# Reshaping a minibinder against an AraC family regulator

The binder covers a largely hydrophobic surface formed by several helices and an exposed strand edge, with charged residues around its rim. This surface belongs to an AraC family transcriptional regulator from an unclassified Chitinophaga, and the sequence here may be one domain of that protein.

Target sequence: MQHFLPYYTILPPFARKMADRVATSLTSFPIRLSAPGLHYIDRLLNCTYTGSLRSMYIDARIMDTMTEVLSIAEGSAKREIQLTDEETSRILQIRKLLGENLHKHYRIKDLSRMVYINEYKLKRGFQQVVGASIFDYQLNRRMQEAQMHLSNTEMSLEEIAEATGYQYLSSFISAFRHHFGLTPSVFRKQWRR

Starting binder sequence: SFNPGNILTIIIEGKVVMINLEELFKKVEEKAKKKEPLTDEELKEVFLVLYAILSEAEKRLKQ

This is the structural model for those sequences.
């Protein structure tokens, strides 16, 4: 029997469009979900409906969730500040600078002068375009770099801490645990080899 | 450099869940073209991605 699942045709472009509209990289940092939890999703998938009725039920739940995302994204767009194309380009230059210089500490004042955007507009604009504060973006990039090293190399934790801009291993471990919810050692064990 | 656009990391109920977005979306597109249903595990990942997007949208409204 044919199952018509309308979310199959629109889900990938919807997700890409929503990531752009909320000015976030969904993969820039871990996302903490408190609701709905894993148990809710499991119960939805274990519903008593079968066959095409189950397919229709799950499609409806996906469409409900997509509608909620659109509604909130439209509210977020109404709070946006006005940025010219040039200002957006300059903010993206700051993002690149931060991502390429994970070891460095930048003051908002110095960044503001480099791109000729006042501090308020830079903070708001960076949040709007990048989806995180300047500080959180840099922290997130350091943790993503650490994650890459843990997954893809045999570097010691001390070497990774140094490579990601941490002077002390304990500071790195604390930041990593706070960011990911588990220690670097446990994380590496999960990705082993 | 690191390519953050491939892996979505979700912390939920004390667990870390990682979803390769490119692989998931490719699978969704392929199964839609063939009119094949997603598995329960693939659907769980779809819901997690949607709720991650919702969480980010809500967070942005509060900032």
């Amino acid at each position: 029997m044919q199952h018509f699942l309308p979310y199959y045709t629109i889900l990938p472009p919807f997700a890409r469009k929503m990531a752009d509209r909320v000015a976030t990289s969904l993969t820039s940092f871990p996302i903490r979900l408190s609701a709905p939890g894993l148990h809710y999703i499991d119960r939805l998938l274990n519903c008593t409906y079968t066959g095409s009725l189950r397919s229709m039920y799950i499609d409806a739940r996906i469409m409900d969730t997509m509608t909620e995302v659109l509604s909130i994204a439209e509210g977020s767009a109404k709070r946006e500040i006005q940025l010219t194309d040039e200002e957006t380009s300059r903010i993206l230059q700051i993002r690149k600078l931060l991502g390429e210089n994970l070891h460095k500490h930048y003051r908002i004042k110095d960044l503001s002068r480099m791109v000729y955007i006042n501090e308020y507009k830079l903070k708001r604009g960076f949040q709007q375009v990048v989806g995180a504060s300047i500080f959180d973006y840099q922290l997130n990039r350091r943790m993503q770099e650490a994650q890459m090293h843990l997954s893809n190399t045999e570097m010691s934790l001390e070497e990774i801490a140094e490579a990601t801009g941490y002077q002390y291993l304990s500071s790195f471990i604390s930041a990593f645990r706070h960011h990911f919810g588990l220690t670097p050692s446990v994380f590496r064990k999960q990705w082993r080899r | 450099s690191f390519n953050p656009g491939n892996i979505l990391t979700i912390i939920i109920e004390g667990k870390v869940v990682m979803i390769n977005l490119e692989e998931l979306f490719k699978k969704v597109e392929e199964k839609a073209k063939k009119k094949e249903p997603l598995t329960d595990e693939e659907l769980k990942e779809v819901f997690l991605v949607l709720y991650a997007i919702l969480s980010e949208a809500e967070k942005r409204l509060k900032q």

The 63-residue binder pairs its first strand with the target's strand and lays its second helix across the helical surface. All structures and outcomes described here come from a model's predictions, with no experiment behind them. Each candidate adds mutations to the best design so far, called the parent.

## Candidate 1

Methionine in place of Leu24 likely makes the binder looser than its parent. Neither side chain at this first-helix position touches the target steadily. Elsewhere, binder Glu13 loses its hydrogen bond to the backbone of target Leu38, but no direct contact explains the result. The parent stays.

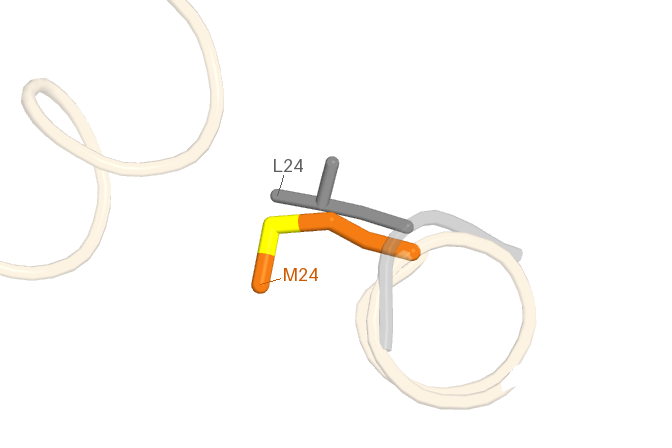
Methionine in place of binder Leu24, with the old side chain gray and the new one orange; target residues, blue in close-ups, are too distant to appear here. Throughout, dashed lines are the polar contacts of just the one model drawn; the text follows the consensus of the predictions, so the two can differ.

## Candidate 2

The short version for leucine in place of Ile53 and phenylalanine in place of Leu54: likely worse binding. Both second-helix positions keep their target partners: Ala15, Met18, Leu26 and Val69 for position 53, and Glu68, Val69 and Ile72 for position 54. The new shapes may fit less comfortably, though either could be responsible. Neither is kept.

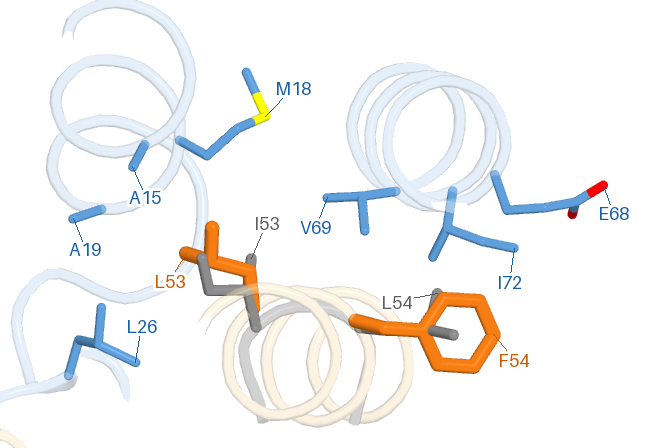
Leucine in place of binder Ile53 and phenylalanine in place of Leu54, with target Met18, Leu26, Glu68, Val69 and Ile72.

## Candidate 3

As for phenylalanine in place of Ile7, the design is predicted to end up binding worse. This first-strand position only grazes target Thr27 with either side chain, so the ring adds bulk without new packing. Why that should hurt is unclear from its contacts, and the mutation is dropped.

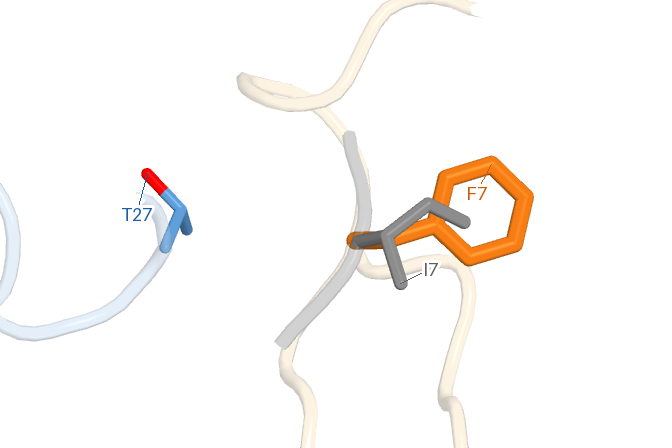
Phenylalanine in place of binder Ile7, beside target Thr27.

## Candidate 4

Per the model, combining histidine in place of Glu29, methionine in place of Val46, leucine in place of Tyr51 and histidine in place of Arg60 probably impairs recognition of the target.

In the binder's first helix, position 29 loses its salt bridge to target Arg16. In the second, position 46 still meets target Leu11, while position 51 trades target Pro36 and Thr65 for Leu33 and Gly37. Binder His60 rests against target Gly131, giving up hydrogen bonds to target Arg21, Val22 and Arg79. The lost polar contacts are a plausible cause, and the parent stands.

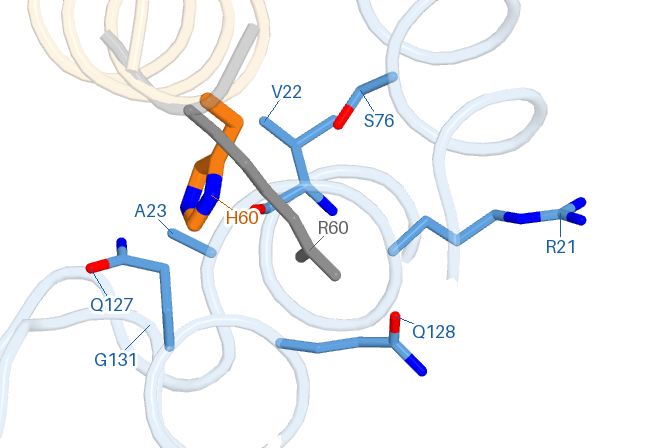
Histidine in place of binder Arg60, with target Arg21, Val22, Gln128 and Gly131.

## Candidate 5

From what the model says, the set of leucine in place of Ile12, isoleucine in place of Val16, lysine in place of Glu58 and alanine in place of Leu61 likely enhances binding.

On the binder's strands, Leu12 retains target Leu33, Gly37 and Leu38, while the larger Ile16 turns a glancing approach into packing against target Leu182 and Trp191. On its second helix, reversing the charge at position 58 creates a salt bridge with target Glu68, while Ala61 gives up packing against target Ile72, Gly75 and Ser76. The gains presumably outweigh that loss, but no mutation can be credited alone. All four carry forward.

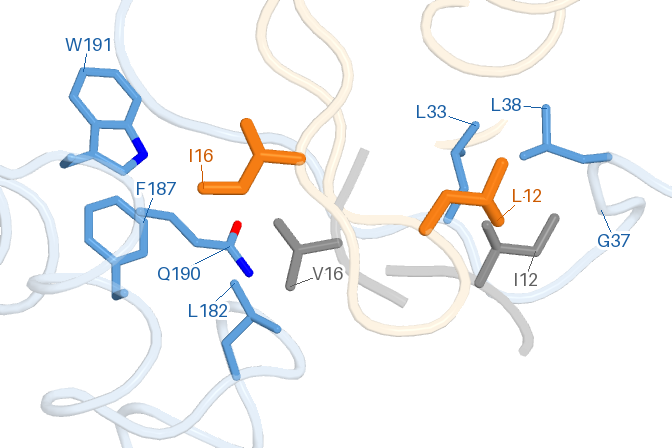
Leucine in place of binder Ile12 and isoleucine in place of Val16, with target Leu33, Leu38, Leu182 and Trp191.

## Candidate 6

Together, lysine in place of Leu8, alanine in place of Pro37, valine in place of Ile53 and isoleucine in place of Lys59 likely make a much looser binder.

First-strand position 8 lies against target Leu26 and Ile31. Lysine keeps those contacts and adds hydrogen bonds to the target backbone, yet these may not repay the cost of placing a charge among hydrophobic groups. The shorter binder Val53 loses target Ala15, while binder positions 37 and 59 make little or no contact either way. The set is discarded.

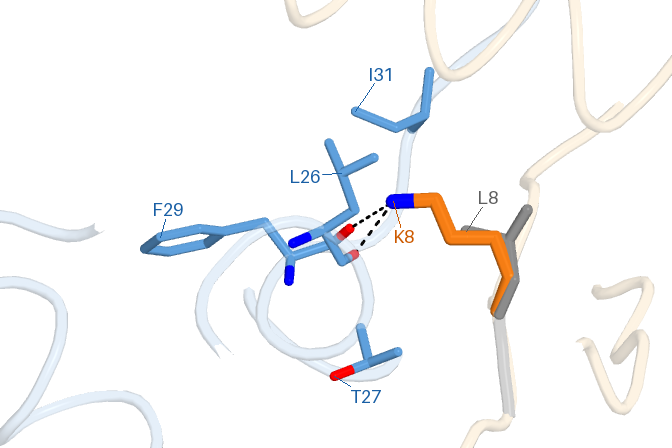
Lysine in place of binder Leu8, with the old binder laid onto the new pose, near target Leu26, Thr27, Phe29 and Ile31.

## Candidate 7

In brief, tyrosine in place of Leu38 means likely worse binding. This binder loop residue leans on target Tyr8 before and after, so the larger, more polar side chain finds no new partner. The contacts leave the decline unexplained, and leucine stays.

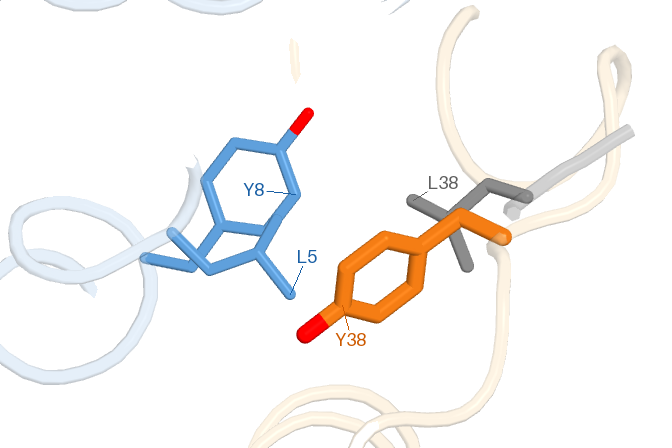
Tyrosine in place of binder Leu38, with target Leu5 and Tyr8.

## Candidate 8

With methionine in place of Ile53, the design ends up binding better in the prediction. This second-helix side chain keeps target Met18, Leu26 and Val69 and exchanges target Ala15 for Phe14. Unbranched and flexible, methionine may follow this hydrophobic hollow more closely than isoleucine, and it generally suits helices well. This candidate becomes the parent.

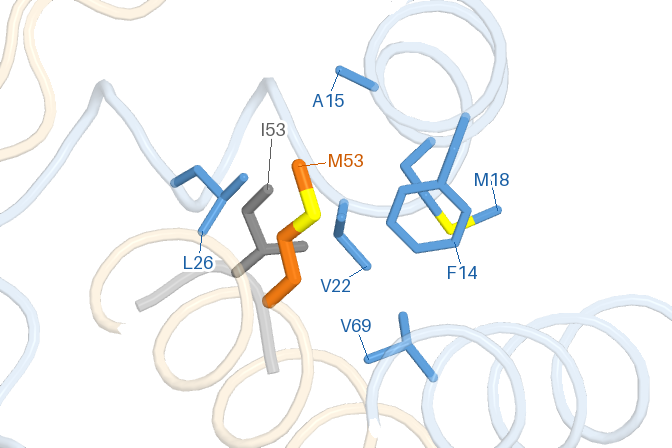
Methionine in place of binder Ile53, among target Phe14, Ala15, Met18, Leu26 and Val69.

## Candidate 9

According to the model, tyrosine in place of Met53 probably impairs recognition severely. Tyrosine touches all of methionine's partners plus target Ala15, while binder Glu29 loses its salt bridge to target Arg16. A rigid ring with a polar tip may fit the hollow poorly, however many neighbors it touches. Methionine is retained.

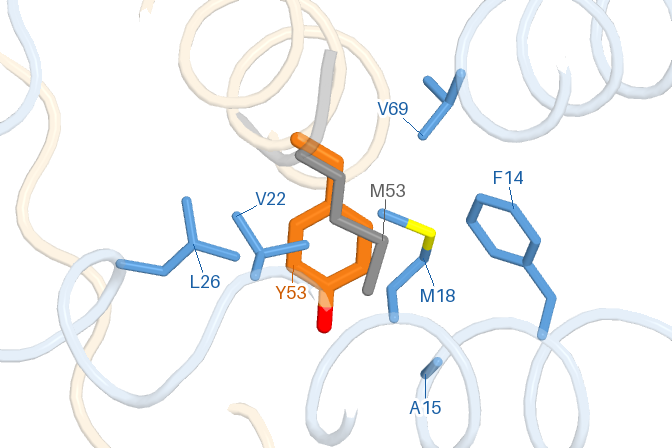
Tyrosine in place of binder Met53, among target Phe14, Ala15, Met18, Leu26 and Val69.

## Candidate 10

The model suggests that serine in place of Gly14 with leucine in place of Ala57 likely diminishes binding. Binder loop position 14 still only brushes the target. On the second helix, alanine touches just target Ile72, whereas leucine also reaches target Val22, Val69 and Ala73. Farther along, binder Phe47 loses target Ile58 and binder Leu50 loses target Ile62, so the added bulk may be displacing the helix. Both mutations are dropped.

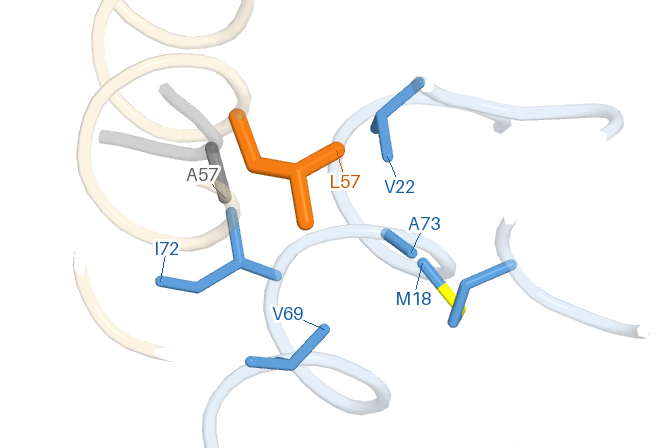
Leucine in place of binder Ala57, with target Val22, Val69, Ile72 and Ala73.

## Candidate 11

Glycine in place of Lys44 with arginine in place of Lys58 likely leaves the binder far looser than its parent. Glycine removes a salt bridge to target Asp42 and most packing against target Ile41 and Leu45, and it may also destabilize the second helix. Binder Arg58 keeps the bridge to target Glu68 but loses target Ile72. Glycine is the stronger suspect, though it is not tested alone. The parent stays.

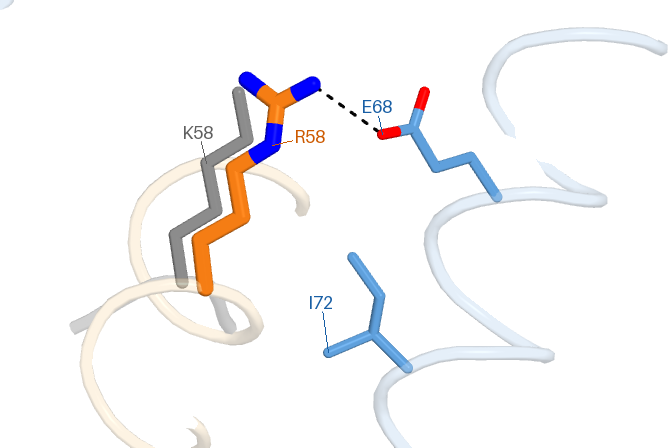
Arginine in place of binder Lys58, with target Glu68 and Ile72.

## Candidate 12

The short version for aspartate in place of Gly5 and glycine in place of Phe25: likely better binding. In the binder's opening loop, Asp5 keeps the backbone hydrogen bond to target Thr27 and adds a hydrogen bond to target Tyr137 and a salt bridge to target Arg141, both natural partners for a carboxylate.

Removing the first-helix ring sacrifices packing against target Leu11 and Ala15, and binder Val28 and Glu29 let go of target Pro12. The gain could come from the new polar contacts, from rearrangement around that helix, or from both. The pair carries forward.

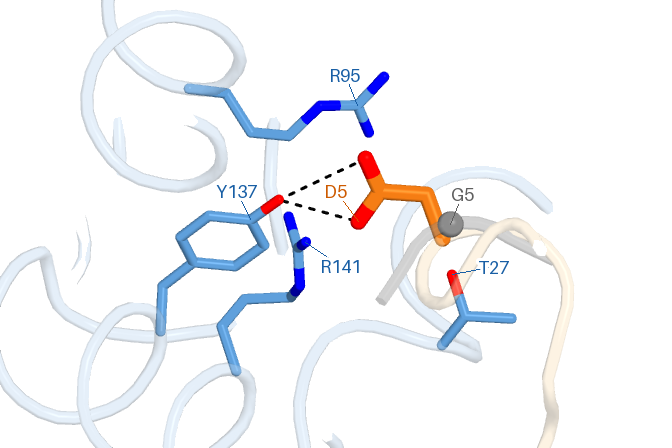
Aspartate in place of binder Gly5, with the old binder laid onto the new pose, near target Thr27, Arg95, Tyr137 and Arg141.

## Candidate 13

As for alanine in place of Val46, arginine in place of Phe47, methionine in place of Ala57 and tyrosine in place of Arg60, the design is predicted to bind far worse.

The model cannot place this binder reliably, so only the parent's second-helix contacts offer clues. There, Val46 meets target Pro6, Ala57 meets target Ile72, and Arg60 pairs with target Glu80. Binder Phe47 nestles among target Ile41, Leu44, Ile58, Arg61 and Ile62, where an arginine would plausibly bury one positive charge beside another. None of these mutations is kept.

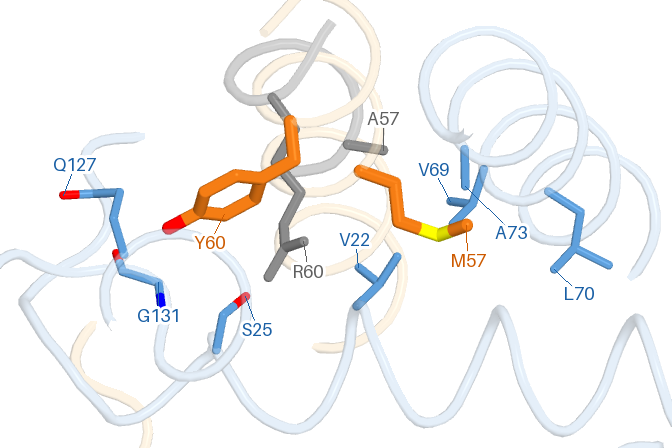
Tyrosine in place of binder Arg60 and methionine in place of Ala57, laid onto the parent's pose, with target Val22, Ser25, Val69, Ala73 and Gln127.

## Candidate 14

Per the model, tyrosine in place of Ala57 probably weakens recognition of the target. The ring adds target Val69 and Ala73 to the existing contact with target Ile72, while binder Leu21 loses target Leu26 and Thr27. This single mutation supports the inference that position 57 has little spare room. Alanine remains.

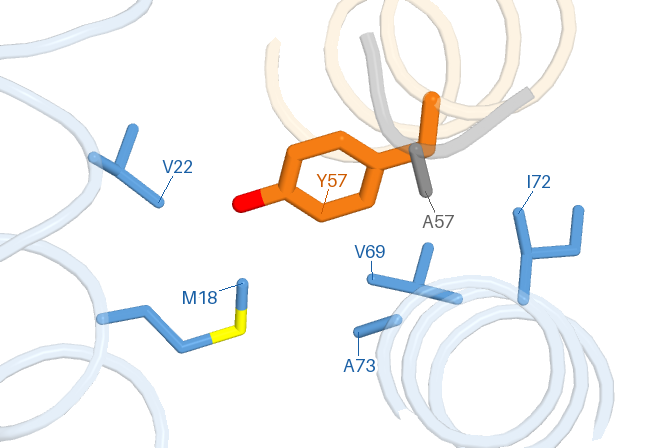
Tyrosine in place of binder Ala57, with target Val69, Ile72 and Ala73.

## Candidate 15

From what the model says, isoleucine in place of Thr9 likely has no appreciable effect on binding. This first-strand position keeps its backbone pairing with target Ile31 and its packing against target Pro30 and Phe180, and adds target Gln144. Both side chains branch near the backbone and favor strands, which may explain the tolerance. The parent is unchanged.

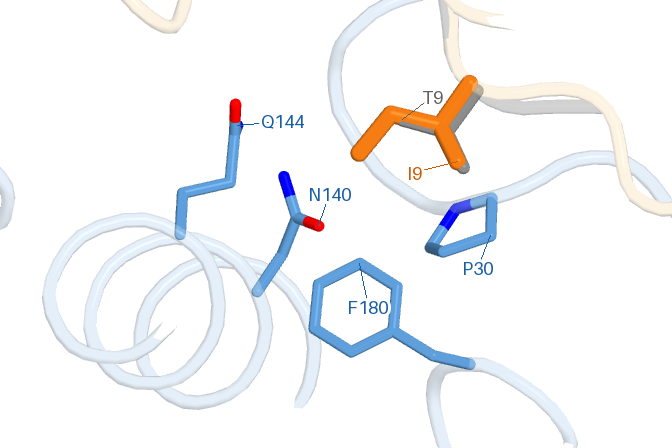
Isoleucine in place of binder Thr9, with target Pro30, Gln144 and Phe180.

## Candidate 16

Tyrosine in place of Ile11 with glutamine in place of Lys58 likely makes a much looser binder. First-strand position 11 retains its backbone bonds to target Ile31 and Leu33, but its side chain leaves target Pro30 for Phe180 and Gly181. Binder Gln58 only skims target Ile72, against which lysine packs. Either loss could matter, and both mutations are discarded.

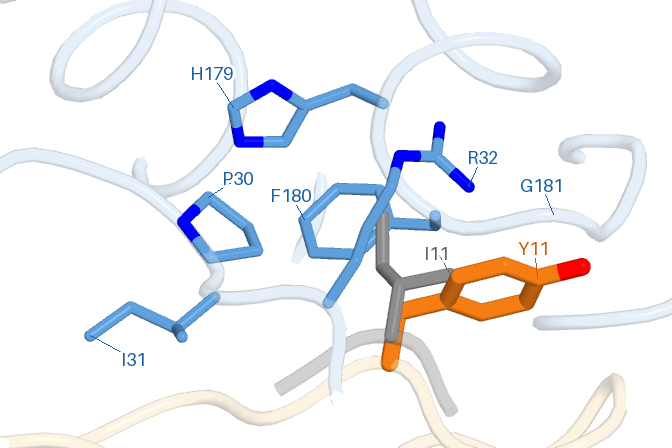
Tyrosine in place of binder Ile11, with target Pro30, Arg32, Phe180 and Gly181.

## Candidate 17

The summary for isoleucine in place of Leu21 and serine in place of Ala52: likely no change. First-helix position 21 keeps target Thr27 but loses target Leu26, and second-helix position 52 still touches target Ile31. These modest changes in shape appear tolerated together, but the parent stays.

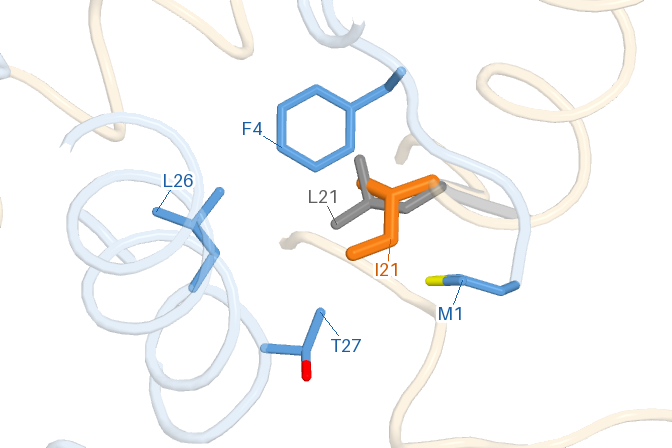
Isoleucine in place of binder Leu21, with target Phe4, Leu26 and Thr27.

## What this target wants from a binder

The best design overall is candidate 12, which inherits the mutations of candidates 5 and 8. It is predicted to bind far better than the starting design, and its interface is modelled with confidence.

Final binder sequence: SFNPDNILTIILEGKIVMINLEELGKKVEEKAKKKEPLTDEELKEVFLVLYAMLSEAKKRAKQ

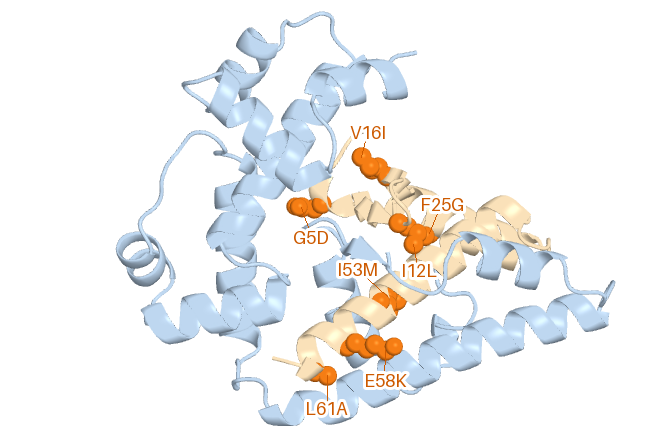
The whole final complex, with the target pale blue, the binder pale orange and side chains that differ from the start as orange spheres.

The predictions favor a binder strand paired with target Ile31 and Leu33, with aliphatic side chains at binder positions 8, 10, 11 and 12. Position 9 accepts threonine or isoleucine. Nearby, the favored design sets Ile16 against target Leu182 and Trp191, and Asp5 against target Tyr137 and Arg141, though each arrives with other mutations.

Along the binder's second helix, they favor a hydrophobic face built from Phe47, Leu50, Tyr51 and Leu54, with flexible methionine at 53 and small alanine at 57. Those last two preferences have support from single mutations. At the rim, binder Asp40, Lys44 and Arg60 meet opposite charges on target Arg54, Asp42 and Glu80. Binder Lys58 packs against target Ile72, although its earlier salt bridge is absent from the final model.

The predictions disfavor tyrosine at binder positions 38, 53 and 57, as well as phenylalanine at 7 and methionine at 24. With less certainty, because the mutations come in groups, they also argue against positive charge at 8 or 47, glycine at 44 and tyrosine at 11. Throughout, they favor a side chain that matches the shape and polarity of its site over one that simply touches more of the target.